# A Nanobody Against a Bacterial Cyclophilin-like Domain

The target is a bacterial cyclophilin-like domain-containing protein.

Target sequence: MKIQLSAGQTVLTATLLDNPTSRDFMALLPLTLTLKDYARTEKISDPPRKLSTEGAPPGSNASAGDITLYAPWGNLAIFYKDFGYASGLIPLGRIDSGVDMLAHLEGDVTFERIED

Starting nanobody, numbered sequentially along the chain: QWQLVESGGGLVQAGGSLRLSCTASGFTFSTYHMAWYRQTAGNEREWVAFIKSDGDTNYAKSVKGRFTISRDNAKNTVYLQMNSLKPEDTAVYYCATQSEDEDYAYEFHWGQGTPVTVSS

Predicted complex (target, then binder):
Amino acid sequence: MKIQLSAGQTVLTATLLDNPTSRDFMALLPLTLTLKDYARTEKISDPPRKLSTEGAPPGSNASAGDITLYAPWGNLAIFYKDFGYASGLIPLGRIDSGVDMLAHLEGDVTFERIED
Amino acid sequence: QWQLVESGGGLVQAGGSLRLSCTASGFTFSTYHMAWYRQTAGNEREWVAFIKSDGDTNYAKSVKGRFTISRDNAKNTVYLQMNSLKPEDTAVYYCATQSEDEDYAYEFHWGQGTPVTVSS
């Protein structure tokens, strides 16, 4: 499943996994979230409602480009640097290309479904 | 000095209950998120339950419906009520605190841990 992230002239695409959490996120699209930098490793934002954690692993590793849900806080986390293992981290998908541009995104980002 | 002291661990039969407590000092407790983690030998610490400073809670899937996290800001104490215990809940349980400051989300201050053993 493909989505687009857009902010001004910047456009990135991502490929989502097929799991209950990613499907729940897809059901919210189109969605505009305000992304803010966190720990110089990721961009975060709170979804408008809690996402399903059904079937999720107890944790996962995060690498640059990963789109995840951090279940303890309930926030979306999109990594632009490698992080490693975090308990409660649920994989949603990956940025296809342009991960280095992600570090420079601030403010509102619109997420929407696109054709495969 | 940030200090977290856990208590309430022990040996319990499967199906039983325990209540863990964690008393905090050295910081303004009411403004901090509190959490319980657990660890078995040779494994990473696993989050169990999380309570935000505003009282919002989240639970790991493996404990949801059986465990309840709560806080008493007047006593600087966070609790974990563990019901319907299973042998797989056997672990060392750690109290942890995390600031609301976005620069500190993955920086925890940890207690010493309290061991819990659930026998079949």

All structures and effects on binding described here are computed predictions rather than measurements.

## Round 1: Tyr104 to Val

The first replacement is Tyr104 to Val in the binder's CDR3, where the tyrosine makes no consistent contact with the target. It is predicted to be harmless but no help, and the starting design remains the parent. The variant cannot be placed reliably on the target, so its contacts are unknown.

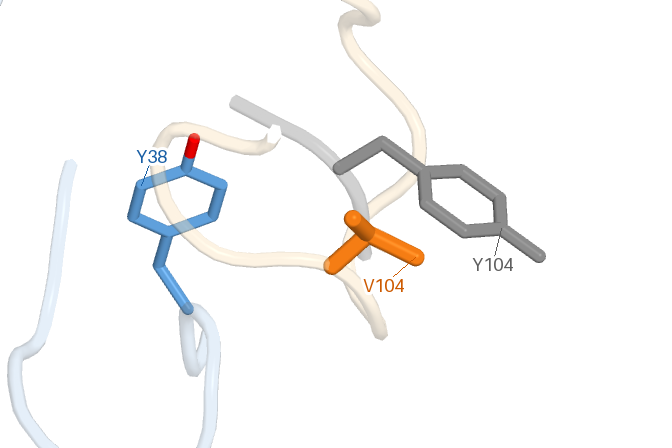
Tyr104 to Val beside target Tyr38, with the old side chain in gray, the new one in orange and the target in blue. The close-ups each come from a single predicted structure, whose polar contacts are dashed; the description keeps to bonds found in a majority of the models.

## Round 2: His33 to Ala

In CDR1, His33 to Ala removes a ring that rests against target Trp73. Predicted binding is about unchanged, and the parent is kept. Alanine still reaches Trp73, while binder Glu100 gains contact with that ring and binder Tyr106 with target Ala39. The imidazole appears dispensable, perhaps because these contacts compensate.

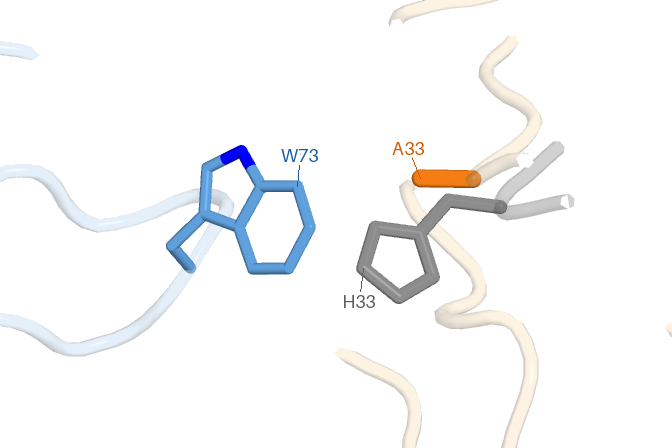
His33 to Ala beside target Trp73.

## Round 3: Phe50 to Trp

Phe50 to Trp enlarges a CDR2 side chain that lies against target Pro72 and Trp73. The replacement is expected to hurt and is dropped. No dependable model of the complex emerges, though one possibility is that the indole is too large for the space.

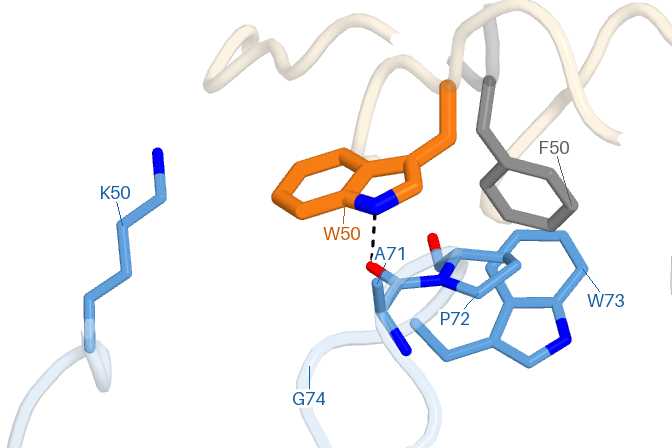
Phe50 to Trp with target Lys50, Ala71, Pro72, Trp73 and Gly74.

## Round 4: His33 to Tyr

His33 to Tyr puts a phenol in place of the binder imidazole that touches target Trp73. This is predicted to improve binding, and the variant becomes the parent. Tyrosine keeps the Trp73 contact, and binder Ala105 and Tyr106 now both reach target Ala39. Since alanine does about as well as histidine, the larger ring may cover the indole in a way that neither can.

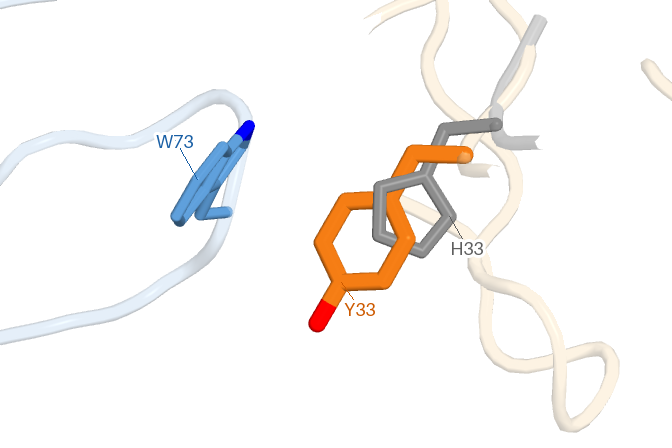
His33 to Tyr beside target Trp73.

## Round 5: Gln98 to Val and Glu102 to Lys

Two CDR3 replacements come together, Gln98 to Val and Glu102 to Lys. The glutamine touches and hydrogen-bonds to target Trp73, while the glutamate sits near the like charge of target Asp37. The pair is predicted to be harmful and is not kept. Val98 retains the packing without the hydrogen bond, and Lys102 only grazes target Tyr38 and Ile44. The lost bond may outweigh any relief of repulsion, but the effects cannot be separated.

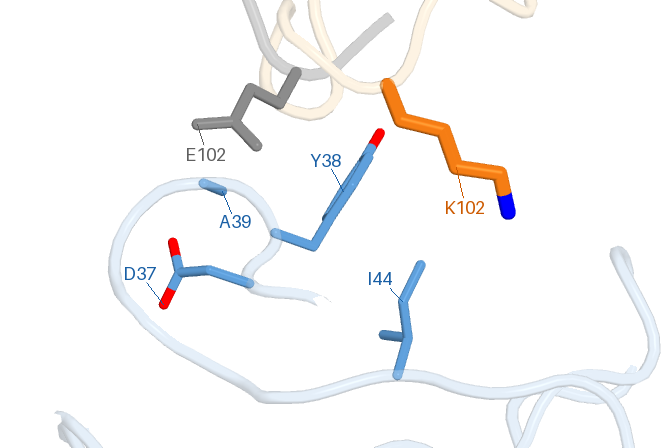
Glu102 to Lys with target Asp37, Tyr38, Ala39 and Ile44.

## Round 6: Tyr104 to Val and Phe108 to Tyr

This round combines Tyr104 to Val with Phe108 to Tyr, both in CDR3. Tyr104 has no regular partner, and Phe108 just brushes target Tyr70. Together the replacements are expected to help, and both enter the parent.

The new Tyr108 hydroxyl hydrogen-bonds to target Tyr70, while Val104 lightly touches target Tyr38 and Ala39. Binder Ala105 and Tyr106 leave Ala39, the former gaining target Phe83 and the latter a backbone hydrogen bond to Tyr38 and packing against Tyr70. Binder Glu102 is no longer close to target Asp37. Because Val104 alone is neutral in round 1, the hydroxyl is the likelier cause, although Tyr108 is not tested by itself.

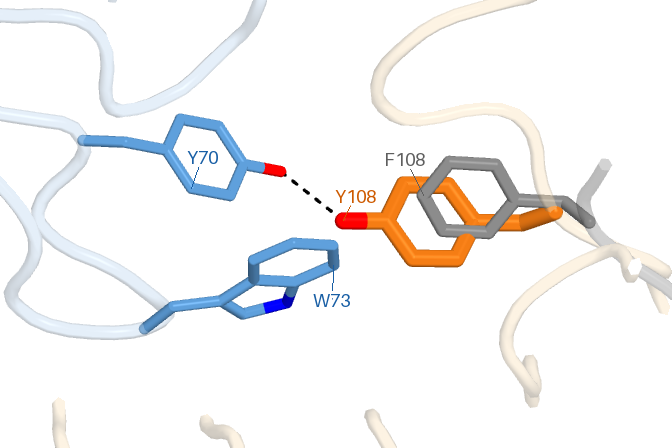
Phe108 to Tyr with target Tyr70 and Trp73.

## Round 7: Asn58 to Trp

Asn58 to Trp alters a CDR2 residue that hydrogen-bonds to target Lys50 and to the backbone of target Pro72, against which it also rests. The change is predicted to impair binding severely, so Asn58 stays. The variant has no reliable placement; a bulky indole probably cannot reproduce the small amide's polar contacts.

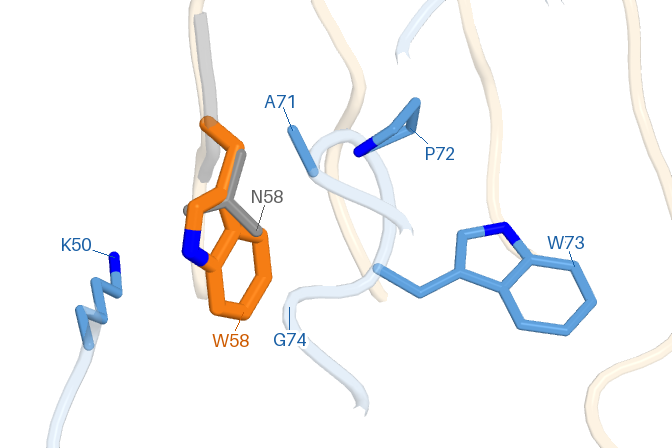
Asn58 to Trp, overlaid on the parent's pose, with target Lys50 and Ala71 through Gly74.

## Round 8: Lys52 to Leu

Also in CDR2, Lys52 to Leu replaces a side chain that lies along target Trp73 and hydrogen-bonds to its backbone. Leucine is expected to hurt greatly and is rejected. The modelled complex is too uncertain to read, but the loss of the amine, a hydrogen-bond donor, is a plausible cause.

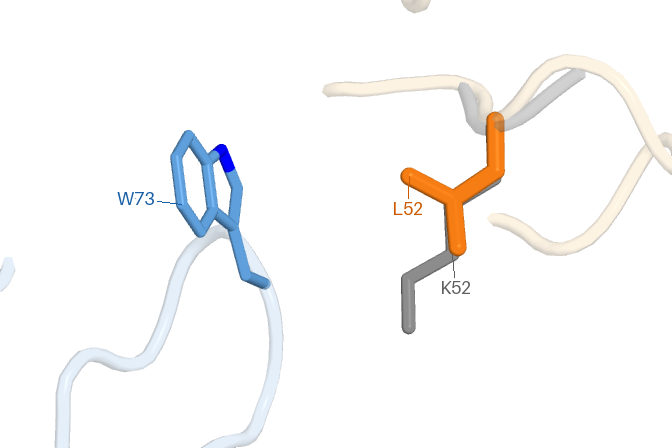
Lys52 to Leu, overlaid on the parent's pose, beside target Trp73.

## Round 9: Tyr33 to Gly and Ala105 to Asp

Tyr33 to Gly removes the CDR1 ring next to target Trp73, and Ala105 to Asp changes the CDR3 methyl that meets target Tyr38 and Phe83. The combination is predicted to be very harmful, and the parent stands. No trustworthy pose is available. Glycine may cost packing and rigidity, and aspartate may be poorly solvated among aromatic rings; either or both could be responsible.

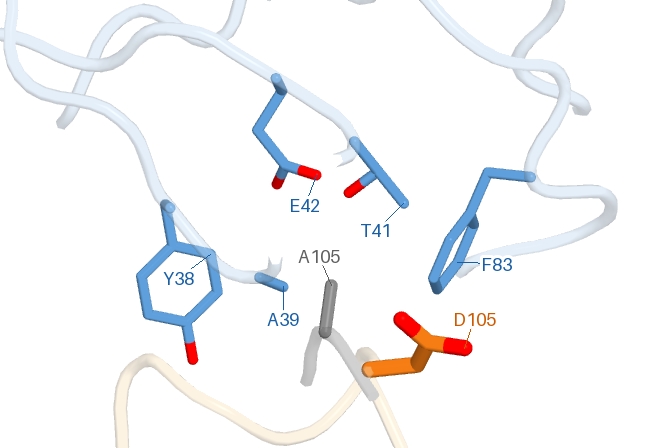
Ala105 to Asp with target Tyr38, Ala39, Thr41, Glu42 and Phe83.

## Round 10: Tyr106 to Phe

Tyr106 to Phe deletes a hydroxyl from CDR3. The tyrosine nestles among target Tyr38, Glu42, Tyr70, Trp73 and Phe83, with a hydrogen bond to Glu42 and a backbone hydrogen bond to Tyr38. The replacement is predicted to impair binding sharply and is discarded. Phenylalanine touches only target Ala39 and Phe83, and binder Ala105 loses Phe83. The bond to Glu42 probably holds the whole ring in position.

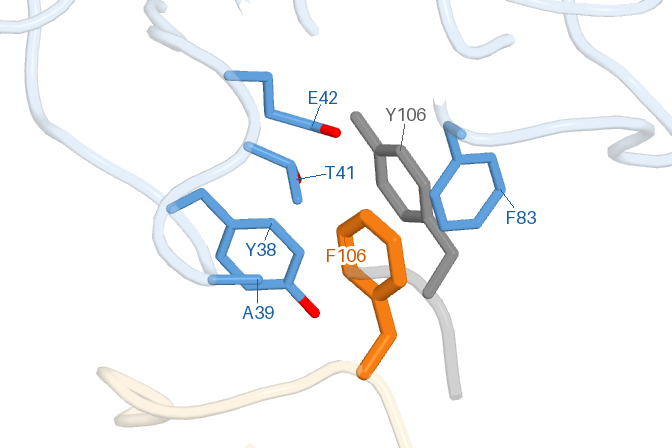
Tyr106 to Phe, with the parent overlaid on the new pose, near target Tyr38, Ala39, Glu42 and Phe83.

## Round 11: Val104 to Tyr and Tyr106 to Arg

Val104 to Tyr restores the original binder residue where valine skims target Tyr38 and Ala39, while Tyr106 to Arg replaces the ring bonded to target Glu42. The pair is expected to hurt and is set aside. Tyr104 finds no lasting contact. Arg106 forms a salt bridge with Glu42, keeps the backbone bond to Tyr38 and lies against target Tyr70 and Phe83. Retaining a partner for Glu42 may explain why the predicted loss is smaller than with phenylalanine, though the second replacement clouds the comparison.

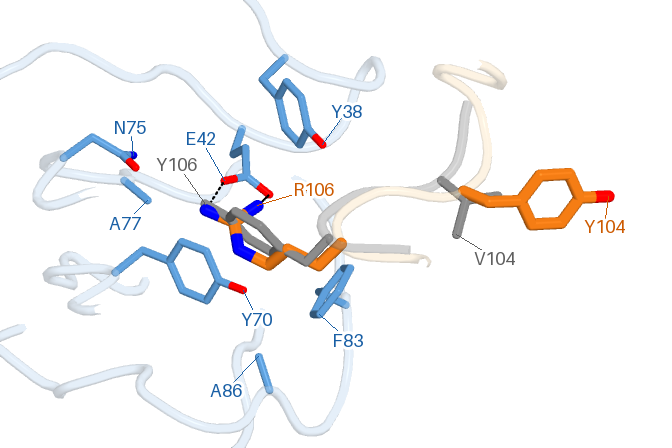
Tyr106 to Arg and Val104 to Tyr with target Tyr38, Glu42, Tyr70, Asn75 and Phe83.

## Round 12: Ala105 to Tyr

Ala105 to Tyr introduces a ring where the binder's methyl contacts target Tyr38 and Phe83. It is predicted to be strongly harmful, and alanine is retained. Tyr105 meets target Tyr38, Tyr70 and Trp73, with a hydrogen bond to target Asn75 and a backbone bond to Tyr38. However, binder Tyr106 loses its own backbone bond to Tyr38 and its contact with Trp73. The new ring seems to compete with its neighbor for the same site.

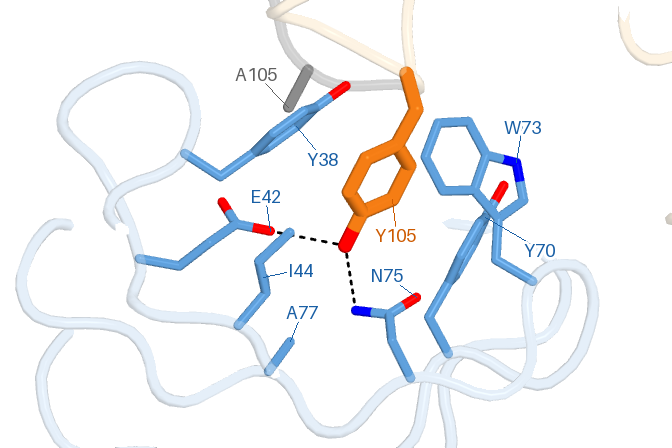
Ala105 to Tyr, with the parent overlaid on the new pose, near target Tyr38, Tyr70, Trp73 and Asn75.

## Round 13: Phe50 to Met and Tyr106 to Ile

Phe50 to Met and Tyr106 to Ile exchange two binder rings, one against target Pro72 and Trp73, the other in the aromatic cluster around target Glu42. This is expected to hurt badly, and neither is adopted. The variant's position on the target is unresolved. Isoleucine cannot hydrogen-bond to Glu42, which may be enough to explain the result, but methionine's share is unknown.

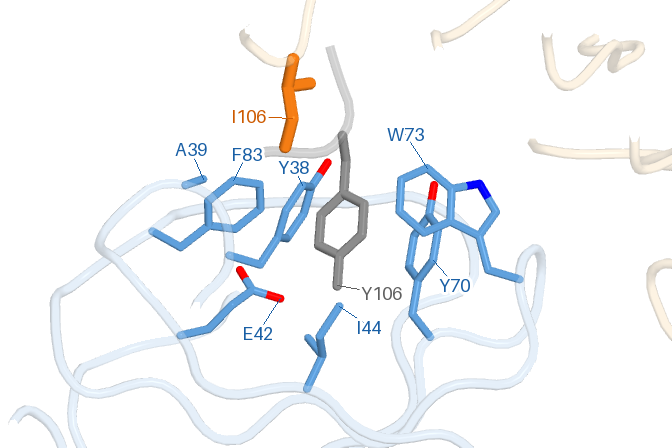
Tyr106 to Ile, overlaid on the parent's pose, with target Tyr38, Glu42, Tyr70, Trp73 and Phe83.

## Round 14: Asp103 to Arg and Tyr106 to Pro

In CDR3, Asp103 to Arg reverses a charge paired with target Arg40, and Tyr106 to Pro replaces the partner of target Glu42. The two are predicted to impair binding greatly, leaving the parent unchanged.

The binder shifts on the target. Pro106 makes no stable contact, while Arg103 takes up a salt bridge with Glu42, packing against target Tyr38 and Tyr70, and a backbone bond to Tyr38. Binder Asn58 loses its packing with target Pro72, and binder Ala105 leaves target Tyr38 and Phe83. Arginine appears to fill the vacated site at the expense of the wider fit.

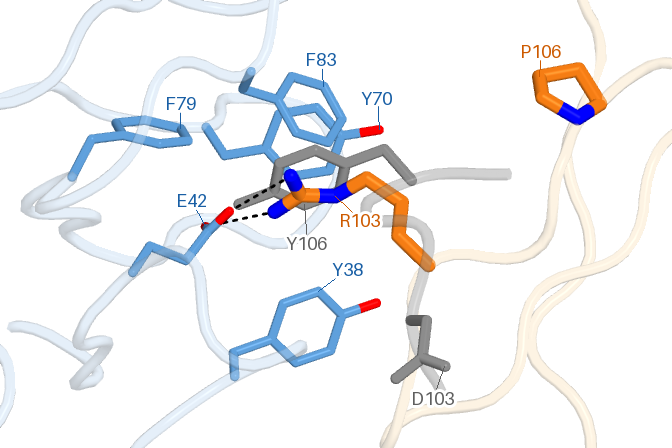
Tyr106 to Pro and Asp103 to Arg, with the parent overlaid on the new pose, near target Tyr38, Glu42, Tyr70, Phe79 and Phe83.

## Round 15: Asn58 to Ile

Asn58 to Ile swaps the binder amide that links target Lys50 and the Pro72 backbone for a hydrocarbon of similar length. The replacement is predicted to be very harmful and is dropped. Isoleucine still touches Pro72, but the amide's hydrogen bonds vanish. Binder Thr57 also loses its backbone bond to Lys50, and binder Lys52 its packing against target Trp73. Taken with the tryptophan result, this suggests that the position needs hydrogen bonding as well as fit.

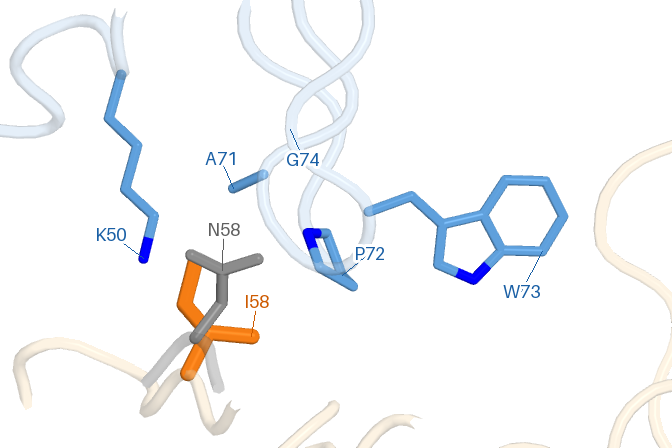
Asn58 to Ile with target Lys50 and Ala71 through Gly74.

## Round 16: Ala105 to Glu and Tyr106 to Arg

Ala105 to Glu and Tyr106 to Arg place opposite charges at adjacent binder positions that both touch target Tyr38 and Phe83. They are expected to hurt severely and are not carried forward. Glu105 has no settled partner. Arg106 pairs with target Glu42 and contacts Tyr38 and Phe83, while binder Ser99 gains a backbone bond to Tyr38. The poorer result than in round 11 points toward the glutamate, although those variants also differ at position 104.

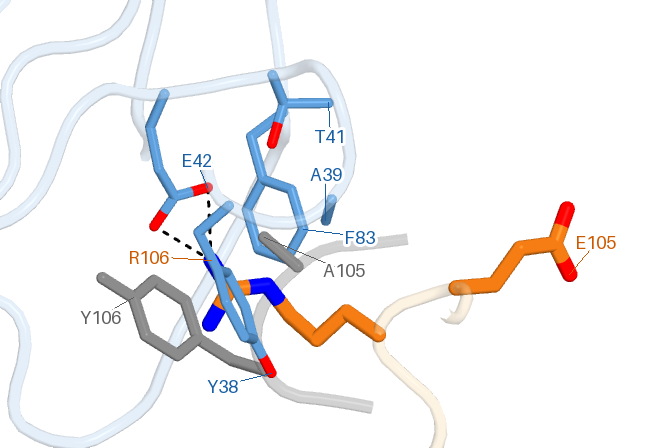
Tyr106 to Arg and Ala105 to Glu, with the parent overlaid on the new pose, near target Tyr38, Glu42 and Phe83.

## Round 17: Asp103 to Phe

Asp103 to Phe substitutes an aromatic ring for the binder carboxylate that forms a salt bridge with target Arg40. It is predicted to be helpful, and the variant becomes the parent. Phenylalanine lies against Arg40, which in this design forms a salt bridge with binder Glu102. The arginine may thus gain a packing surface, possibly with cation–π character, while still having an acidic partner.

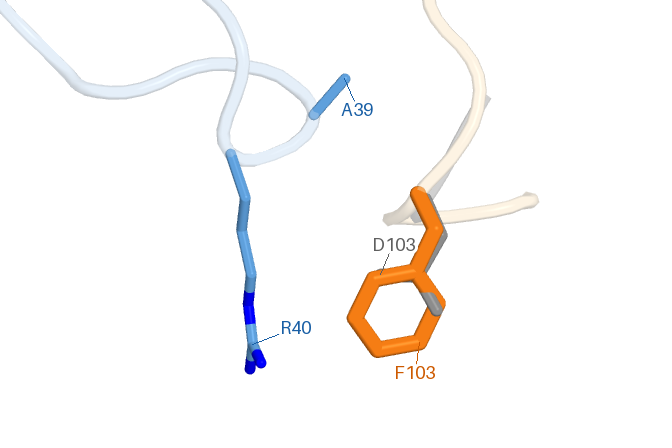
Asp103 to Phe with target Ala39 and Arg40.

## Round 18: Phe103 to Pro

Phe103 to Pro replaces the binder ring resting on target Arg40. Proline is predicted to impair binding sharply, so phenylalanine stays. Pro103 makes only glancing contact with target Ala39. Binder Glu102 loses its salt bridge to Arg40, and binder Tyr106 and Tyr108 lose hydrogen bonds to target Asn75 and Trp73, respectively. Losses this widespread suggest that proline distorts the loop as well as removing a contact.

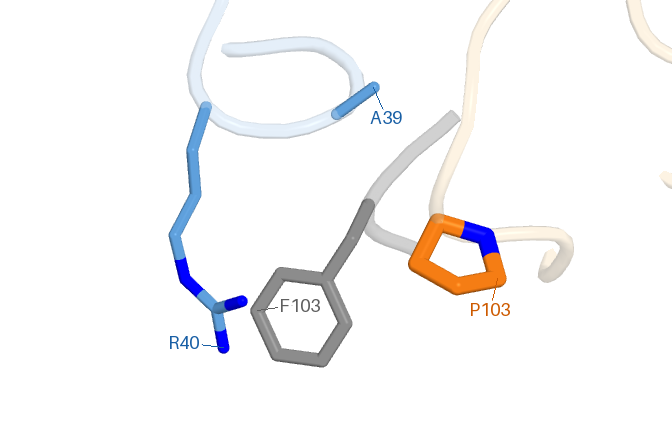
Phe103 to Pro with target Ala39 and Arg40.

## The resulting design

The best design is the parent from round 17, carrying His33 to Tyr, Asp103 to Phe, Tyr104 to Val and Phe108 to Tyr. It is predicted to bind far better than the starting nanobody, with moderate confidence in the modelled interface.

Final sequence: QWQLVESGGGLVQAGGSLRLSCTASGFTFSTYYMAWYRQTAGNEREWVAFIKSDGDTNYAKSVKGRFTISRDNAKNTVYLQMNSLKPEDTAVYYCATQSEDEFVAYEYHWGQGTPVTVSS

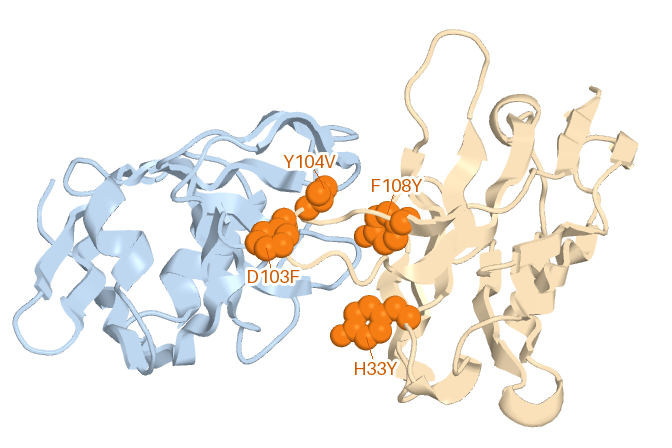
The final complex, with the target in pale blue, the binder in pale orange and the side chains that differ from the start as orange spheres.

## What this target wants from a binder

The predictions favor a binder that surrounds the target's Pro72–Trp73 loop with aromatic side chains: Tyr33, Phe50, Tyr108 and framework Trp47, the last never varied. Polar groups appear to secure this packing. Binder Lys52 and Asn58 bond to the loop's backbone, binder Asp56, Thr57 and Asn58 engage target Lys50, and the Tyr108 hydroxyl reaches target Tyr70 and Trp73.

In CDR3, they favor tyrosine at 106, whose ring fits among the target's aromatic residues while its hydroxyl meets target Glu42. Beside it they prefer a small alanine at 105, and for target Arg40, phenylalanine at 103 with glutamate at 102. Position 104 seems to matter little.

They argue against hydrophobic replacements at binder positions 52 and 58, extra bulk at 50 or 105, proline at 103, and loss of the hydroxyl at 106. Acidic residues at 105 also look unfavorable, though they appear only in paired replacements.